# Reading an antibody interface, side chain by side chain

Our target was the S1 motif domain of polyribonucleotide nucleotidyltransferase from Aquifex aeolicus.

Target sequence: GAVYKGTITRVEPYGVFVELWPGKIGLLHVSKMAEPVRSATEKYKVGEEIIVKVLDLDELGRPRFTTIGIE

Starting antibody Fv, with heavy (HC) and light (LC) chains each numbered sequentially: VH: EVQLVESGGGLVQPGGSLRLSCAASGFTLSRGFMNWVRQAPGKGLEWVGEILAYKPNITTHYAESVKGRFTISRDDSKNSLYLQMNSLKTEDTAVYYCARVDLGFYVDDSGKDYSDPWGQGTTVTVSS VL: DIVMTQTPLSLSVTPGQPASISCKSSQSLVDGAGYILLNWVLQKPGQSPQRLIYELSKRLSGVPDRFSGSGSGTDFTLKISRVEAEDVGVYYCMQDLELLTFGQGTKLEIK

Here is the predicted structure of the unmutated complex.
């Protein structure tokens, strides 16, 4: 549930990878975006700063993020 | 409360045109995916198309069966969605629903409104 | 286009008994992040459609827990553990990986 400011390090059609600090990278999936898109490439670029909330961890221990409910 | 109300259905000859309207209340159409879905008499559901808007971008996609003939638009000042149907064919005869049924609101309690609103439908009959 | 095929197309069930509906997609519904983008929609008699399940197995708010979704990347099942009279209607599987497509529908009736 914690909120962090991170940097987008990789953009894929299914979502963006956000680095919170060095080595701590998680996924913001298109279905978890407050303003949804069919492809994340329509909205985001590498290097952008973004505020995200942690939902949980995936099977590999990486954070999963959302931008829903952050204002 | 969230509502969608379709209107503009009717009887039209093959080759004709018709414009359907979908008025939204209880939420703003300016964000998220809106869809048109149709159901021919005695048949199942068929997706017609979608419009996605987040400022300033607007994107539309259409089923192959209607591409080039149908256009989805919206008017933010009237909080309304439109389906312009041109070159109508008898196989376009159906009840047409507007709905918000895509990915945009599948979230935990912080995004809280999991509702997928659908309108009541409006009937289009394409016949000589 | 991704084709969705449902079986059976019609199902008649005694109240209180379980029901099972199968859906098969022409290609995997797993996206690059591992999400399975399969939904279940119900249209009750005389009503507009309503979504019951998203992301394979997640119920929308207000959907009873007797409804459960499961499956793999191409083979999916909706189960109703104890059918009630209010469950009658037509059930559709729907994919939202590449735009939207519906299965043909399965009509559920009470005997």
């Amino acid at each position: 549930g914690a909120v962090y400011k991170g940097t987008i390090t990789r953009v894929e059609p299914y979502g963006v990878f956000v680095e919170l600090w060095p080595g701590k990278i998680g996924l913001l999936h298109v279905s978890k975006m407050a303003e949804p898109v069919r492809s994340a490439t329509e909205k985001y670029k590498v290097g952008e700063e973004i505020i995200v909330k942690v939902l949980d961890l995936d099977e590999l221990g990486r954070p999963r993020f959302t931008t829903i409910g952050i204002e | 409360e969230v509502q969608l109300v379709e209107s503009g259905g009717g009887l039209v000859q093959p080759g004709g045109s018709l414009r359907l309207s979908c008025a939204a209340s209880g939420f703003t159409l300016s964000r998220g995916f809106m869809n048109w879905v149709r159901q021919a008499p005695g048949k199942g559901l068929e997706w017609v198309g979608e419009i996605l808007a987040y400022k300033p971008n607007i994107t539309t996609h259409y089923a192959e069966s209607v591409k080039g003939r149908f256009t989805i638009s919206r008017d933010d000042s009237k909080n309304s969605l439109y389906l312009q149907m041109n070159s109508l064919k008898t196989e376009d005869t159906a009840v047409y629903y507007c709905a918000r049924v895509d990915l945009g609101f599948y979230v935990d309690d912080s995004g809280k409104d999991y509702s997928d609103p659908w309108g009541q439908g409006t009937t289009v009959t394409v016949s000589s | 286009d991704i084709v969705m095929t449902q079986t059976p197309l019609s199902l008649s069930v005694t109240p209180g008994q379980p029901a099972s509906i199968s859906c098969k997609s022409s290609q995997s519904l797993v996206d690059g992040a591992g999400y399975i983008l399969l939904n279940w929609v119900l249209q009750k008699p005389g009503q507009s459609p309503q979504r019951l399940i998203y992301e394979l197995s997640k119920r929308l708010s207000g959907v009873p827990d007797r409804f459960s979704g499961s499956g793999s990347g191409t083979d999916f099942t909706l189960k109703i553990s104890r059918v009630e009279a209010e469950d009658v209607g037509v059930y559709y599987c729907m994919q939202d990986l590449e735009l939207l497509t519906f299965g043909q529908g399965t009509k559920l009736e009470i005997k």

Every structure and every verdict on binding here came from computation, and none from measurement.

## The HC loops and the first LC loop

In the first trial, the sequence containing HC R31K/Y106R was predicted to bind the target more tightly. HC Arg31 had grazed target Glu35, and the lysine brushed Ala34 and Pro36 instead. Neither residue at HC 106 made a steady contact at this stage, and LC Asp31 stopped packing against target His29 while keeping its hydrogen bond. These contacts did not explain the gain. Both changes went forward into the parent sequence, our best design so far.

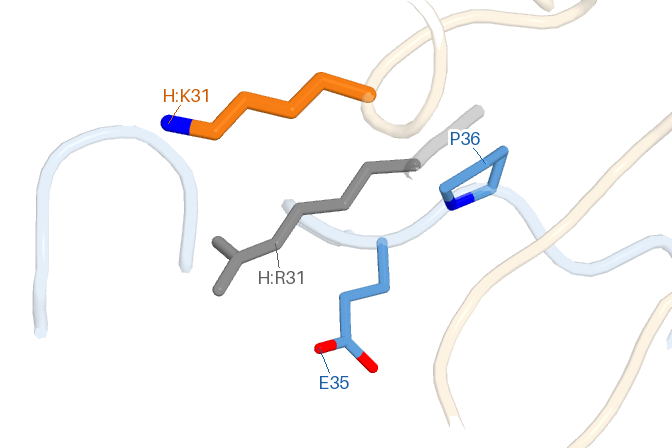
HC R31K, with the old side chain in gray, the new one in orange, and target Glu35 and Pro36 in blue. Dashes in these pictures mark polar contacts in a single prediction; the description keeps to bonds found in a majority of the models.

HC Y54H/LC D31E gave a large loss in predicted affinity. HC Tyr54 had rested against target Glu35, Val37 and Lys43, while LC Asp31 had met Tyr14 and hydrogen-bonded to His29. The variant could not be placed reliably. A smaller ring may have covered too little surface, or a longer acid may have overshot its partner.

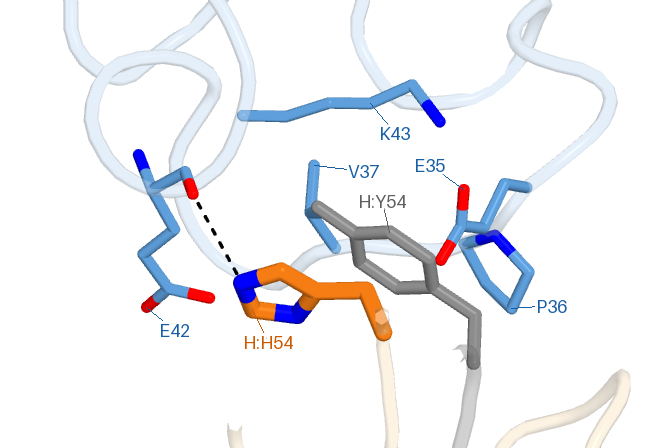
HC Y54H beside target Glu35, Val37, Glu42 and Lys43.

Next came LC G32W, a steep predicted regression from the parent sequence. The glycine had only skimmed target Tyr14, and with tryptophan no dependable complex emerged. Perhaps this loop had little room for bulk, or needed a backbone shape that glycine adopts most easily.

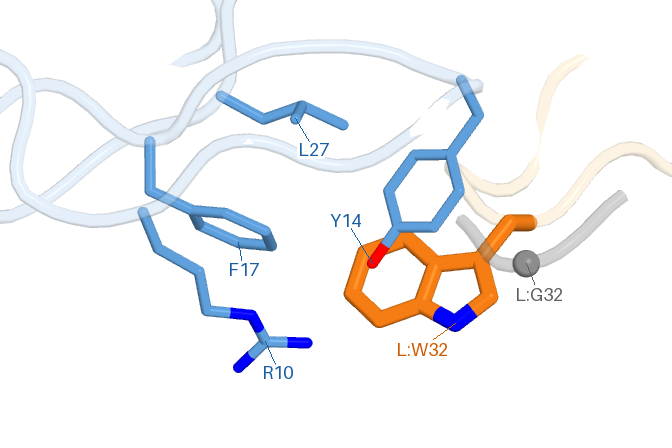
LC G32W with target Arg10, Tyr14, Phe17 and Leu27.

As a result of LC Y35V, computed affinity fell sharply. Tyrosine and valine both lay against target His29, so the contact itself survived. Valine offers a histidine ring much less surface, which may have mattered with the surrounding binder residues as they then stood.

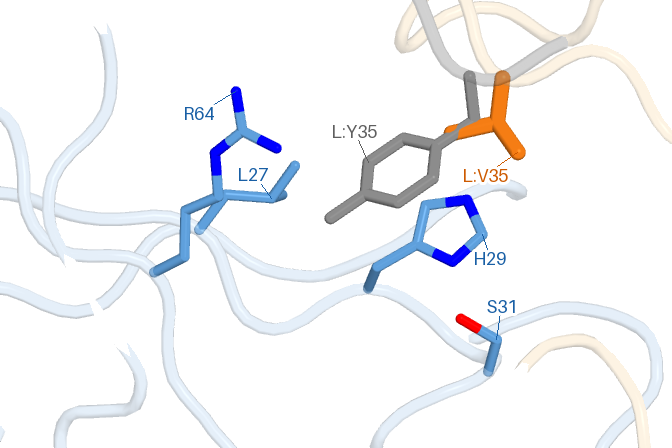
LC Y35V near target Leu27, His29, Ser31 and Arg64.

HC F33Q/D108I with LC A33Y rendered the modelled binder far less sticky. HC Phe33 had covered target Pro36, Val37 and Arg38, LC Ala33 had sat against Tyr14, and HC Asp108 had lacked a steady partner. No convincing binding arrangement remained. Losing one aromatic face or crowding in another could each have been responsible.

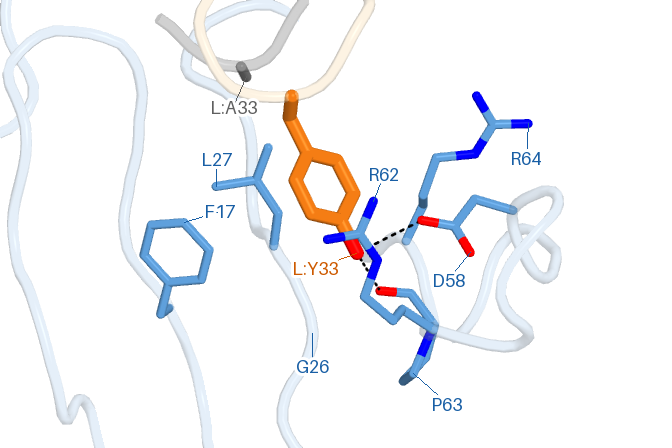
LC A33Y among target Phe17, Leu27, Asp58, Arg62 and Arg64.

## The third HC loop and the surrounding contacts

The sequence containing HC L103D was predicted to bind much more loosely. The leucine had leaned on target Ser31, and the aspartate variant found no trustworthy fit. Because this change came alone, we could pin the loss on it. The likely cost was replacing a greasy surface with a charge that prefers to stay in water.

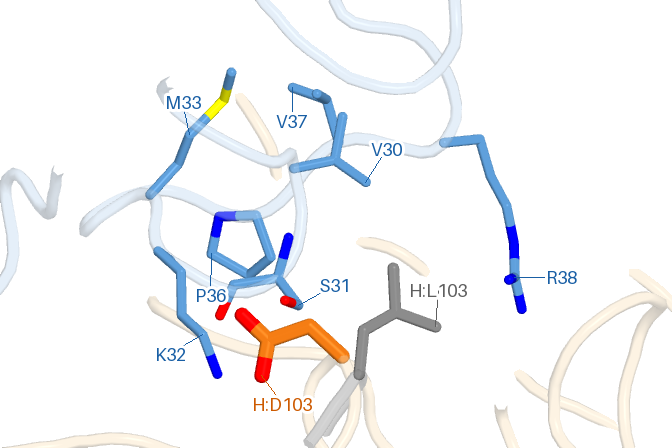
HC L103D with target Ser31, Lys32 and their neighbours.

HC F105Y/LC Y35N brought a heavy loss of predicted affinity. HC Phe105 had packed against target Ile68, and LC Tyr35 against His29; afterwards, the binder's placement was uncertain. Both changes made a packing residue more polar, plausibly a poor trade, although their effects could not be separated.

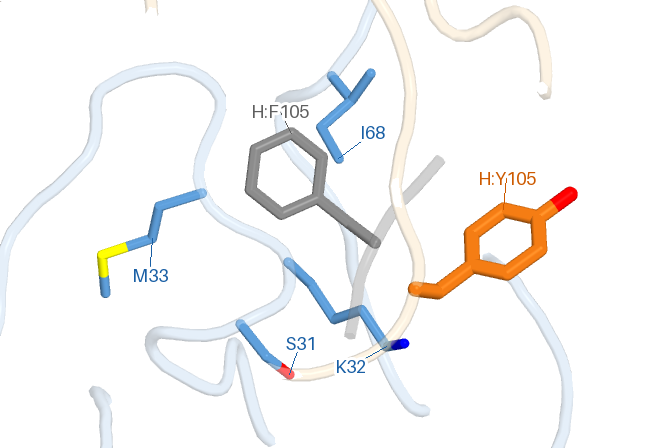
HC F105Y, laid onto the parent's pose, with target Ser31, Lys32, Met33 and Ile68.

HC K31F/LC D31T was, by prediction, a long step back from the parent sequence. HC Lys31 had lightly touched target Ala34 and Pro36, while LC Asp31 had engaged Tyr14 and His29. There was no reliable new structure to inspect. Both replacements of that aspartate had now accompanied large losses, suggesting that its hydrogen bond mattered, but neither was tested alone.

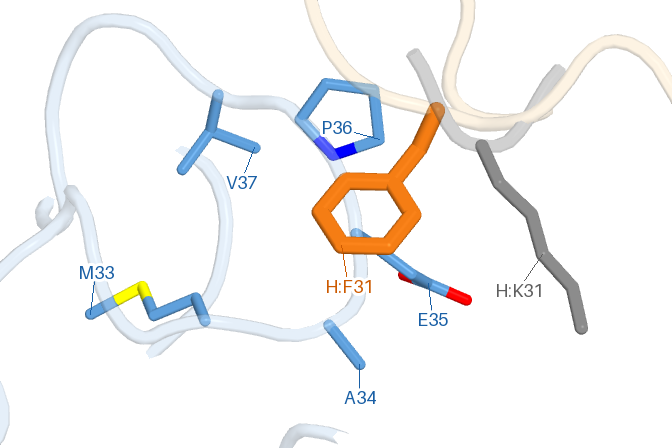
HC K31F, superimposed on the parent's pose, beside target Met33 through Val37.

With HC Y54K/LC A33V, expected affinity dropped steeply. The changes removed the ring lying across target Glu35, Val37 and Lys43 and enlarged the small residue against Tyr14, and the model settled on no clear complex. Lysine might look attractive near a glutamate, but it lacks tyrosine's flat face and could have repelled target Lys43. The valine may also have been too bulky.

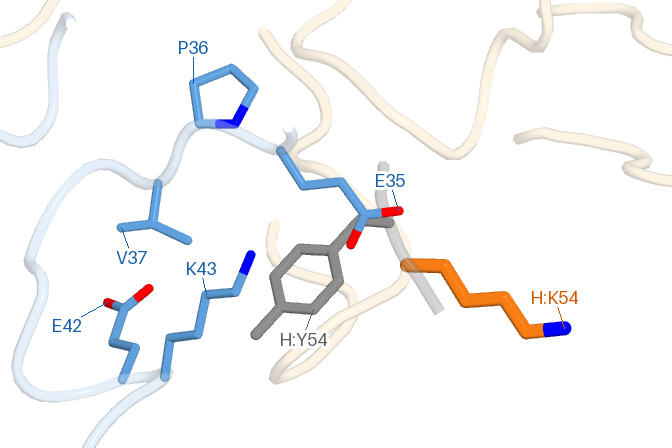
HC Y54K with target Glu35, Val37, Glu42 and Lys43.

## Around target Pro36, His29 and Tyr14

HC F33W left the binder less sticky in the prediction. Tryptophan reached the same target residues as phenylalanine, namely Pro36, Val37 and Arg38, but HC Tyr54 lost its packing against Glu35. The larger ring may have kept its own contacts at the price of nudging a neighbouring loop.

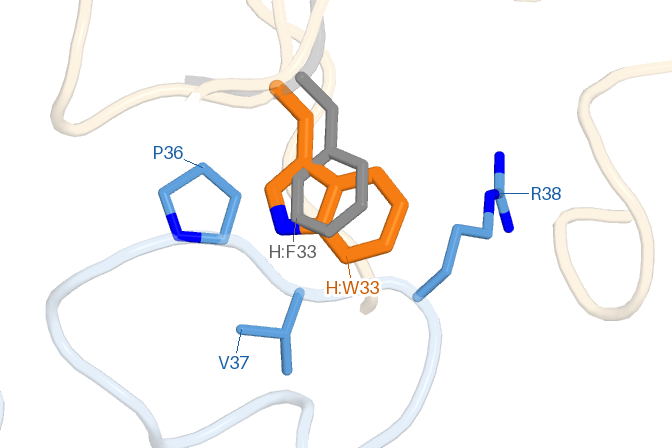
HC F33W against target Pro36, Val37 and Arg38.

The sequence containing LC L37Y was predicted to bind more tightly. Leucine had made no lasting contact, whereas tyrosine hydrogen-bonded to target His29, presumably because its longer side chain brought a hydroxyl within reach. The salt bridge from LC Glu55 to target Lys32 disappeared, so that pairing was apparently dispensable. This change joined the parent sequence.

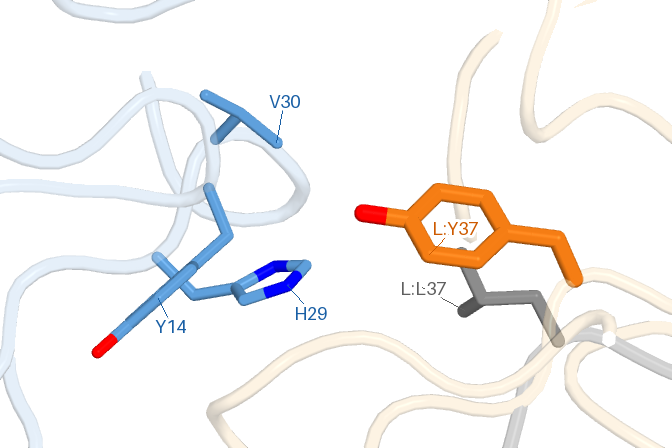
LC L37Y with target Tyr14, His29 and Val30.

HC F33D produced a large loss in computed affinity. Aspartate kept the contact with target Pro36 but gave up Val37 and Arg38, and HC Tyr54 came away from Glu35. LC Glu55 regained its bridge to target Lys32, though LC Lys58 brought a like charge close to that same lysine. No salt bridge formed between the new acid and target Arg38. Taken with the tryptophan result, this suggested a site suited to a ring of phenylalanine's size.

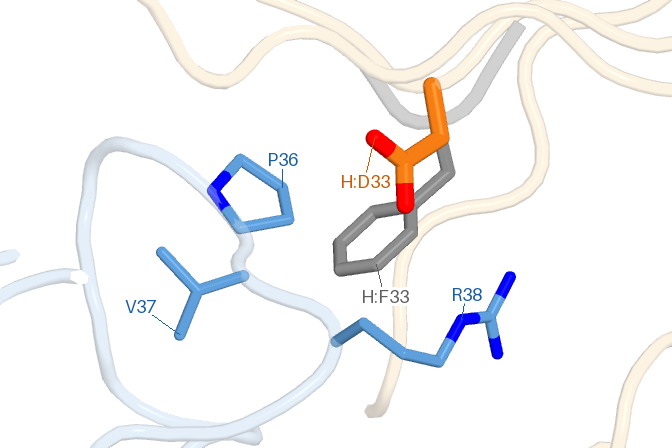
HC F33D beside target Pro36, Val37 and Arg38.

HC K31T/LC G32I marked a severe predicted regression from the parent sequence. The threonine retained only a glancing touch on target Pro36, and the isoleucine packed against Tyr14, which glycine had merely brushed. That added contact did not account for the loss; strain in the LC loop was one possibility.

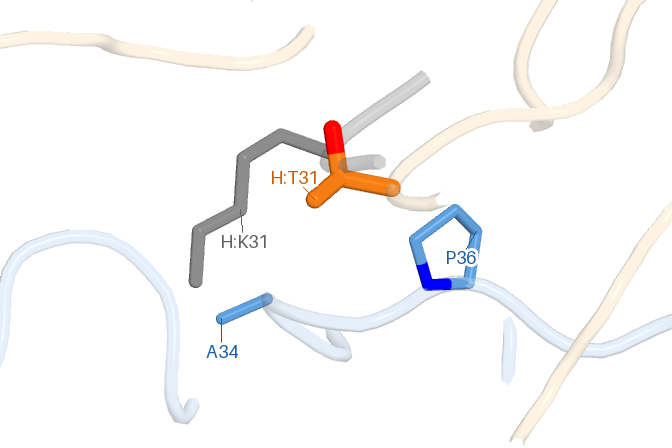
HC K31T near target Ala34 and Pro36.

## Target Arg38 and the edges of the site

As a result of HC A53S with LC Y35V/L100N, predicted affinity increased. LC Leu100 had scarcely reached target Arg38, but asparagine hydrogen-bonded to it. HC Ser53 grazed target Glu35 as well as Pro36, and LC Val35 held on to His29 while giving up Ser31. Backbone hydrogen bonds appeared from HC Lys55 to target Glu35 and from LC Leu99 to Arg38, while HC Leu52 stopped packing against that arginine.

Recall that LC Y35V alone had been very costly. Here LC Tyr37 may have shared the job of holding target His29, or the new hydrogen bonds may have outweighed the cost. No single change could take the credit, and all three entered the parent sequence.

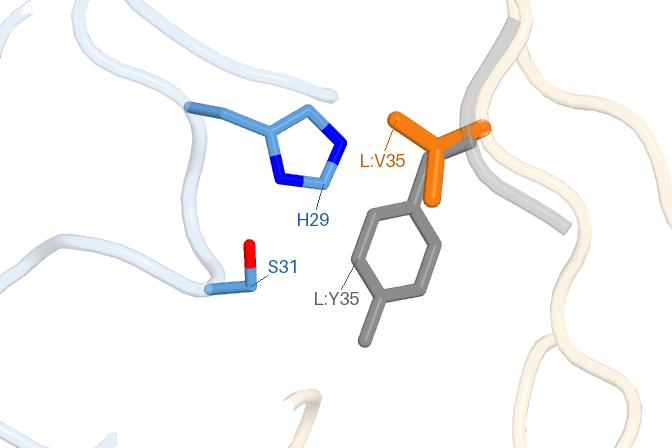
LC Y35V with target His29 and Ser31.

HC S53W/D109Y made the modelled binder less sticky. HC Trp53 still only skimmed target Glu35 and Pro36, while HC Tyr109 reached Leu55, where aspartate had found no steady partner. HC Phe33 and Phe105 gained packing too. However, HC Glu50 lost its packing against target Arg38, and the hydrogen bonds from HC Tyr54 to Glu42 and LC Asn100 to Arg38 vanished. The extra surface apparently failed to repay those losses.

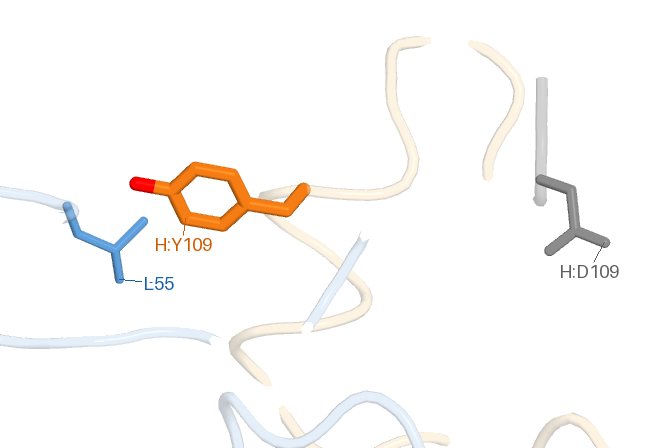
HC D109Y beside target Leu55, with the old binder laid onto the new pose.

The sequence containing LC G32L was expected to bind more loosely. Like isoleucine, leucine turned glycine's faint touch on target Tyr14 into full packing. Every larger residue tried here had accompanied a loss, which pointed toward a need for glycine's small size or backbone freedom.

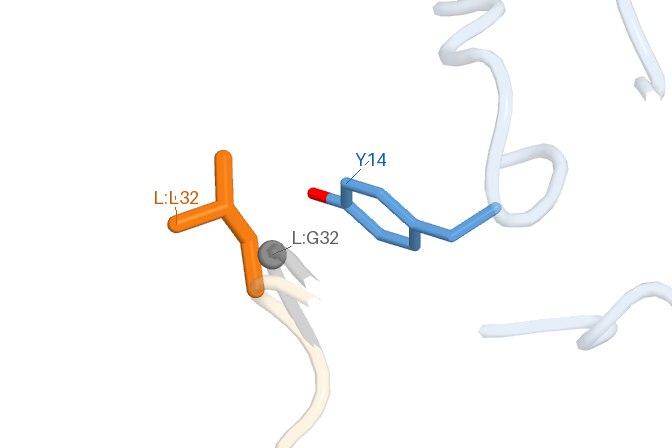
LC G32L next to target Tyr14.

HC E50T/S53G with LC N100I led to a major loss of predicted affinity. HC Glu50 had formed a salt bridge with target Arg38, LC Asn100 had hydrogen-bonded to it, and HC Ser53 had grazed Glu35 and Pro36. The variant had no well-defined position on the target. Stripping the arginine of both polar side-chain partners was a plausible cause, though the glycine may also have loosened its loop.

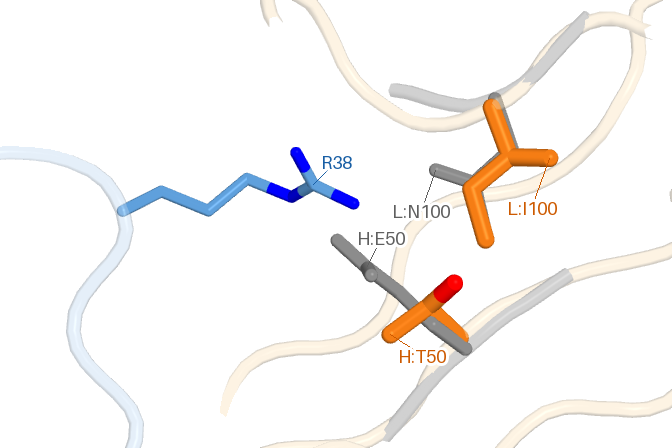
HC E50T/LC N100I, laid onto the parent's pose, around target Arg38.

HC S30F/Y54L/G104Q fell far behind the parent sequence in predicted binding. HC Phe30 lost serine's light touch on target Pro36. HC Leu54 kept target Glu35 and Val37 but lost Glu42 and Lys43, having neither tyrosine's reach nor its hydroxyl. Where glycine had brushed target Ser31, HC Gln104 packed against Ser31 and Pro36 and bonded to the backbone of Ser31 and Val37.

Meanwhile, HC Phe33 gained packing against target Arg38 as HC Glu50 lost it, HC Leu103 left Ser31, and HC Lys55 lost its bond to Glu35. The new contacts may have displaced more valuable ones.

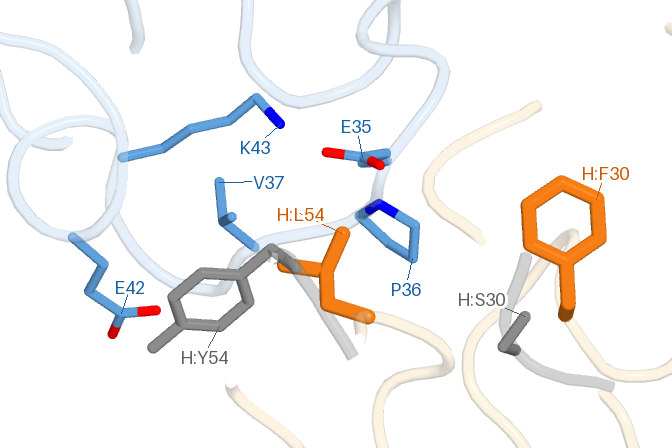
HC S30F/Y54L with target Glu35, Pro36, Val37, Glu42 and Lys43.

## The whole interface

The best design came from the fourteenth trial and was predicted to bind far better than the start, with a confidently modelled interface. It carried HC R31K/A53S/Y106R and LC Y35V/L37Y/L100N. In this complex, HC Arg106 packed against target Ile68 and hydrogen-bonded to the backbone of Met33 and Ala34.

Final sequence: VH: EVQLVESGGGLVQPGGSLRLSCAASGFTLSKGFMNWVRQAPGKGLEWVGEILSYKPNITTHYAESVKGRFTISRDDSKNSLYLQMNSLKTEDTAVYYCARVDLGFRVDDSGKDYSDPWGQGTTVTVSS VL: DIVMTQTPLSLSVTPGQPASISCKSSQSLVDGAGVIYLNWVLQKPGQSPQRLIYELSKRLSGVPDRFSGSGSGTDFTLKISRVEAEDVGVYYCMQDLELNTFGQGTKLEIK

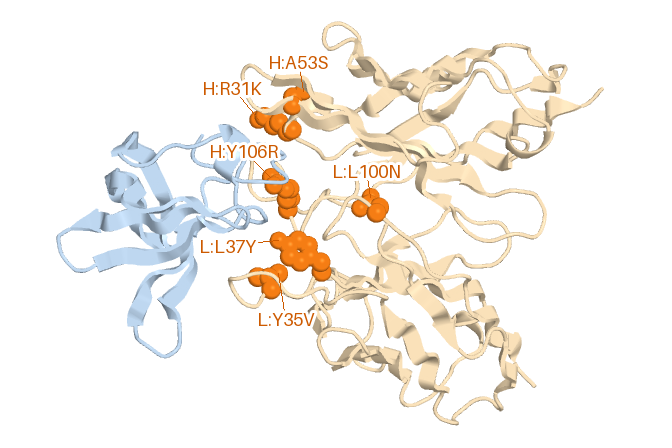
The whole final complex, with the target in pale blue, the binder in pale orange, and side chains that differ from the start as orange spheres.

So what did this target want? Along its stretch from Glu35 to Lys43, the predictions favored well-fitted aromatic rings: phenylalanine at HC 33 and, judging from combined changes, tyrosine at HC 54. Around target Arg38 they favored oxygen partners, supplied by HC Glu50, LC Asn100 and the backbone of LC Asp96 and Leu99.

At target His29, the preferred design offered hydrogen bonds from LC Asp31 and Tyr37, with packing from LC 35, where valine succeeded only alongside other changes. It placed hydrophobic HC Leu103 against target Ser31 and kept LC Gly32 and Ala33 small beside Tyr14.

The predictions argued against aspartate at HC 33 or 103, an oversized ring at HC 33, bulk at LC 32, and extra packing bought at the expense of established hydrogen bonds.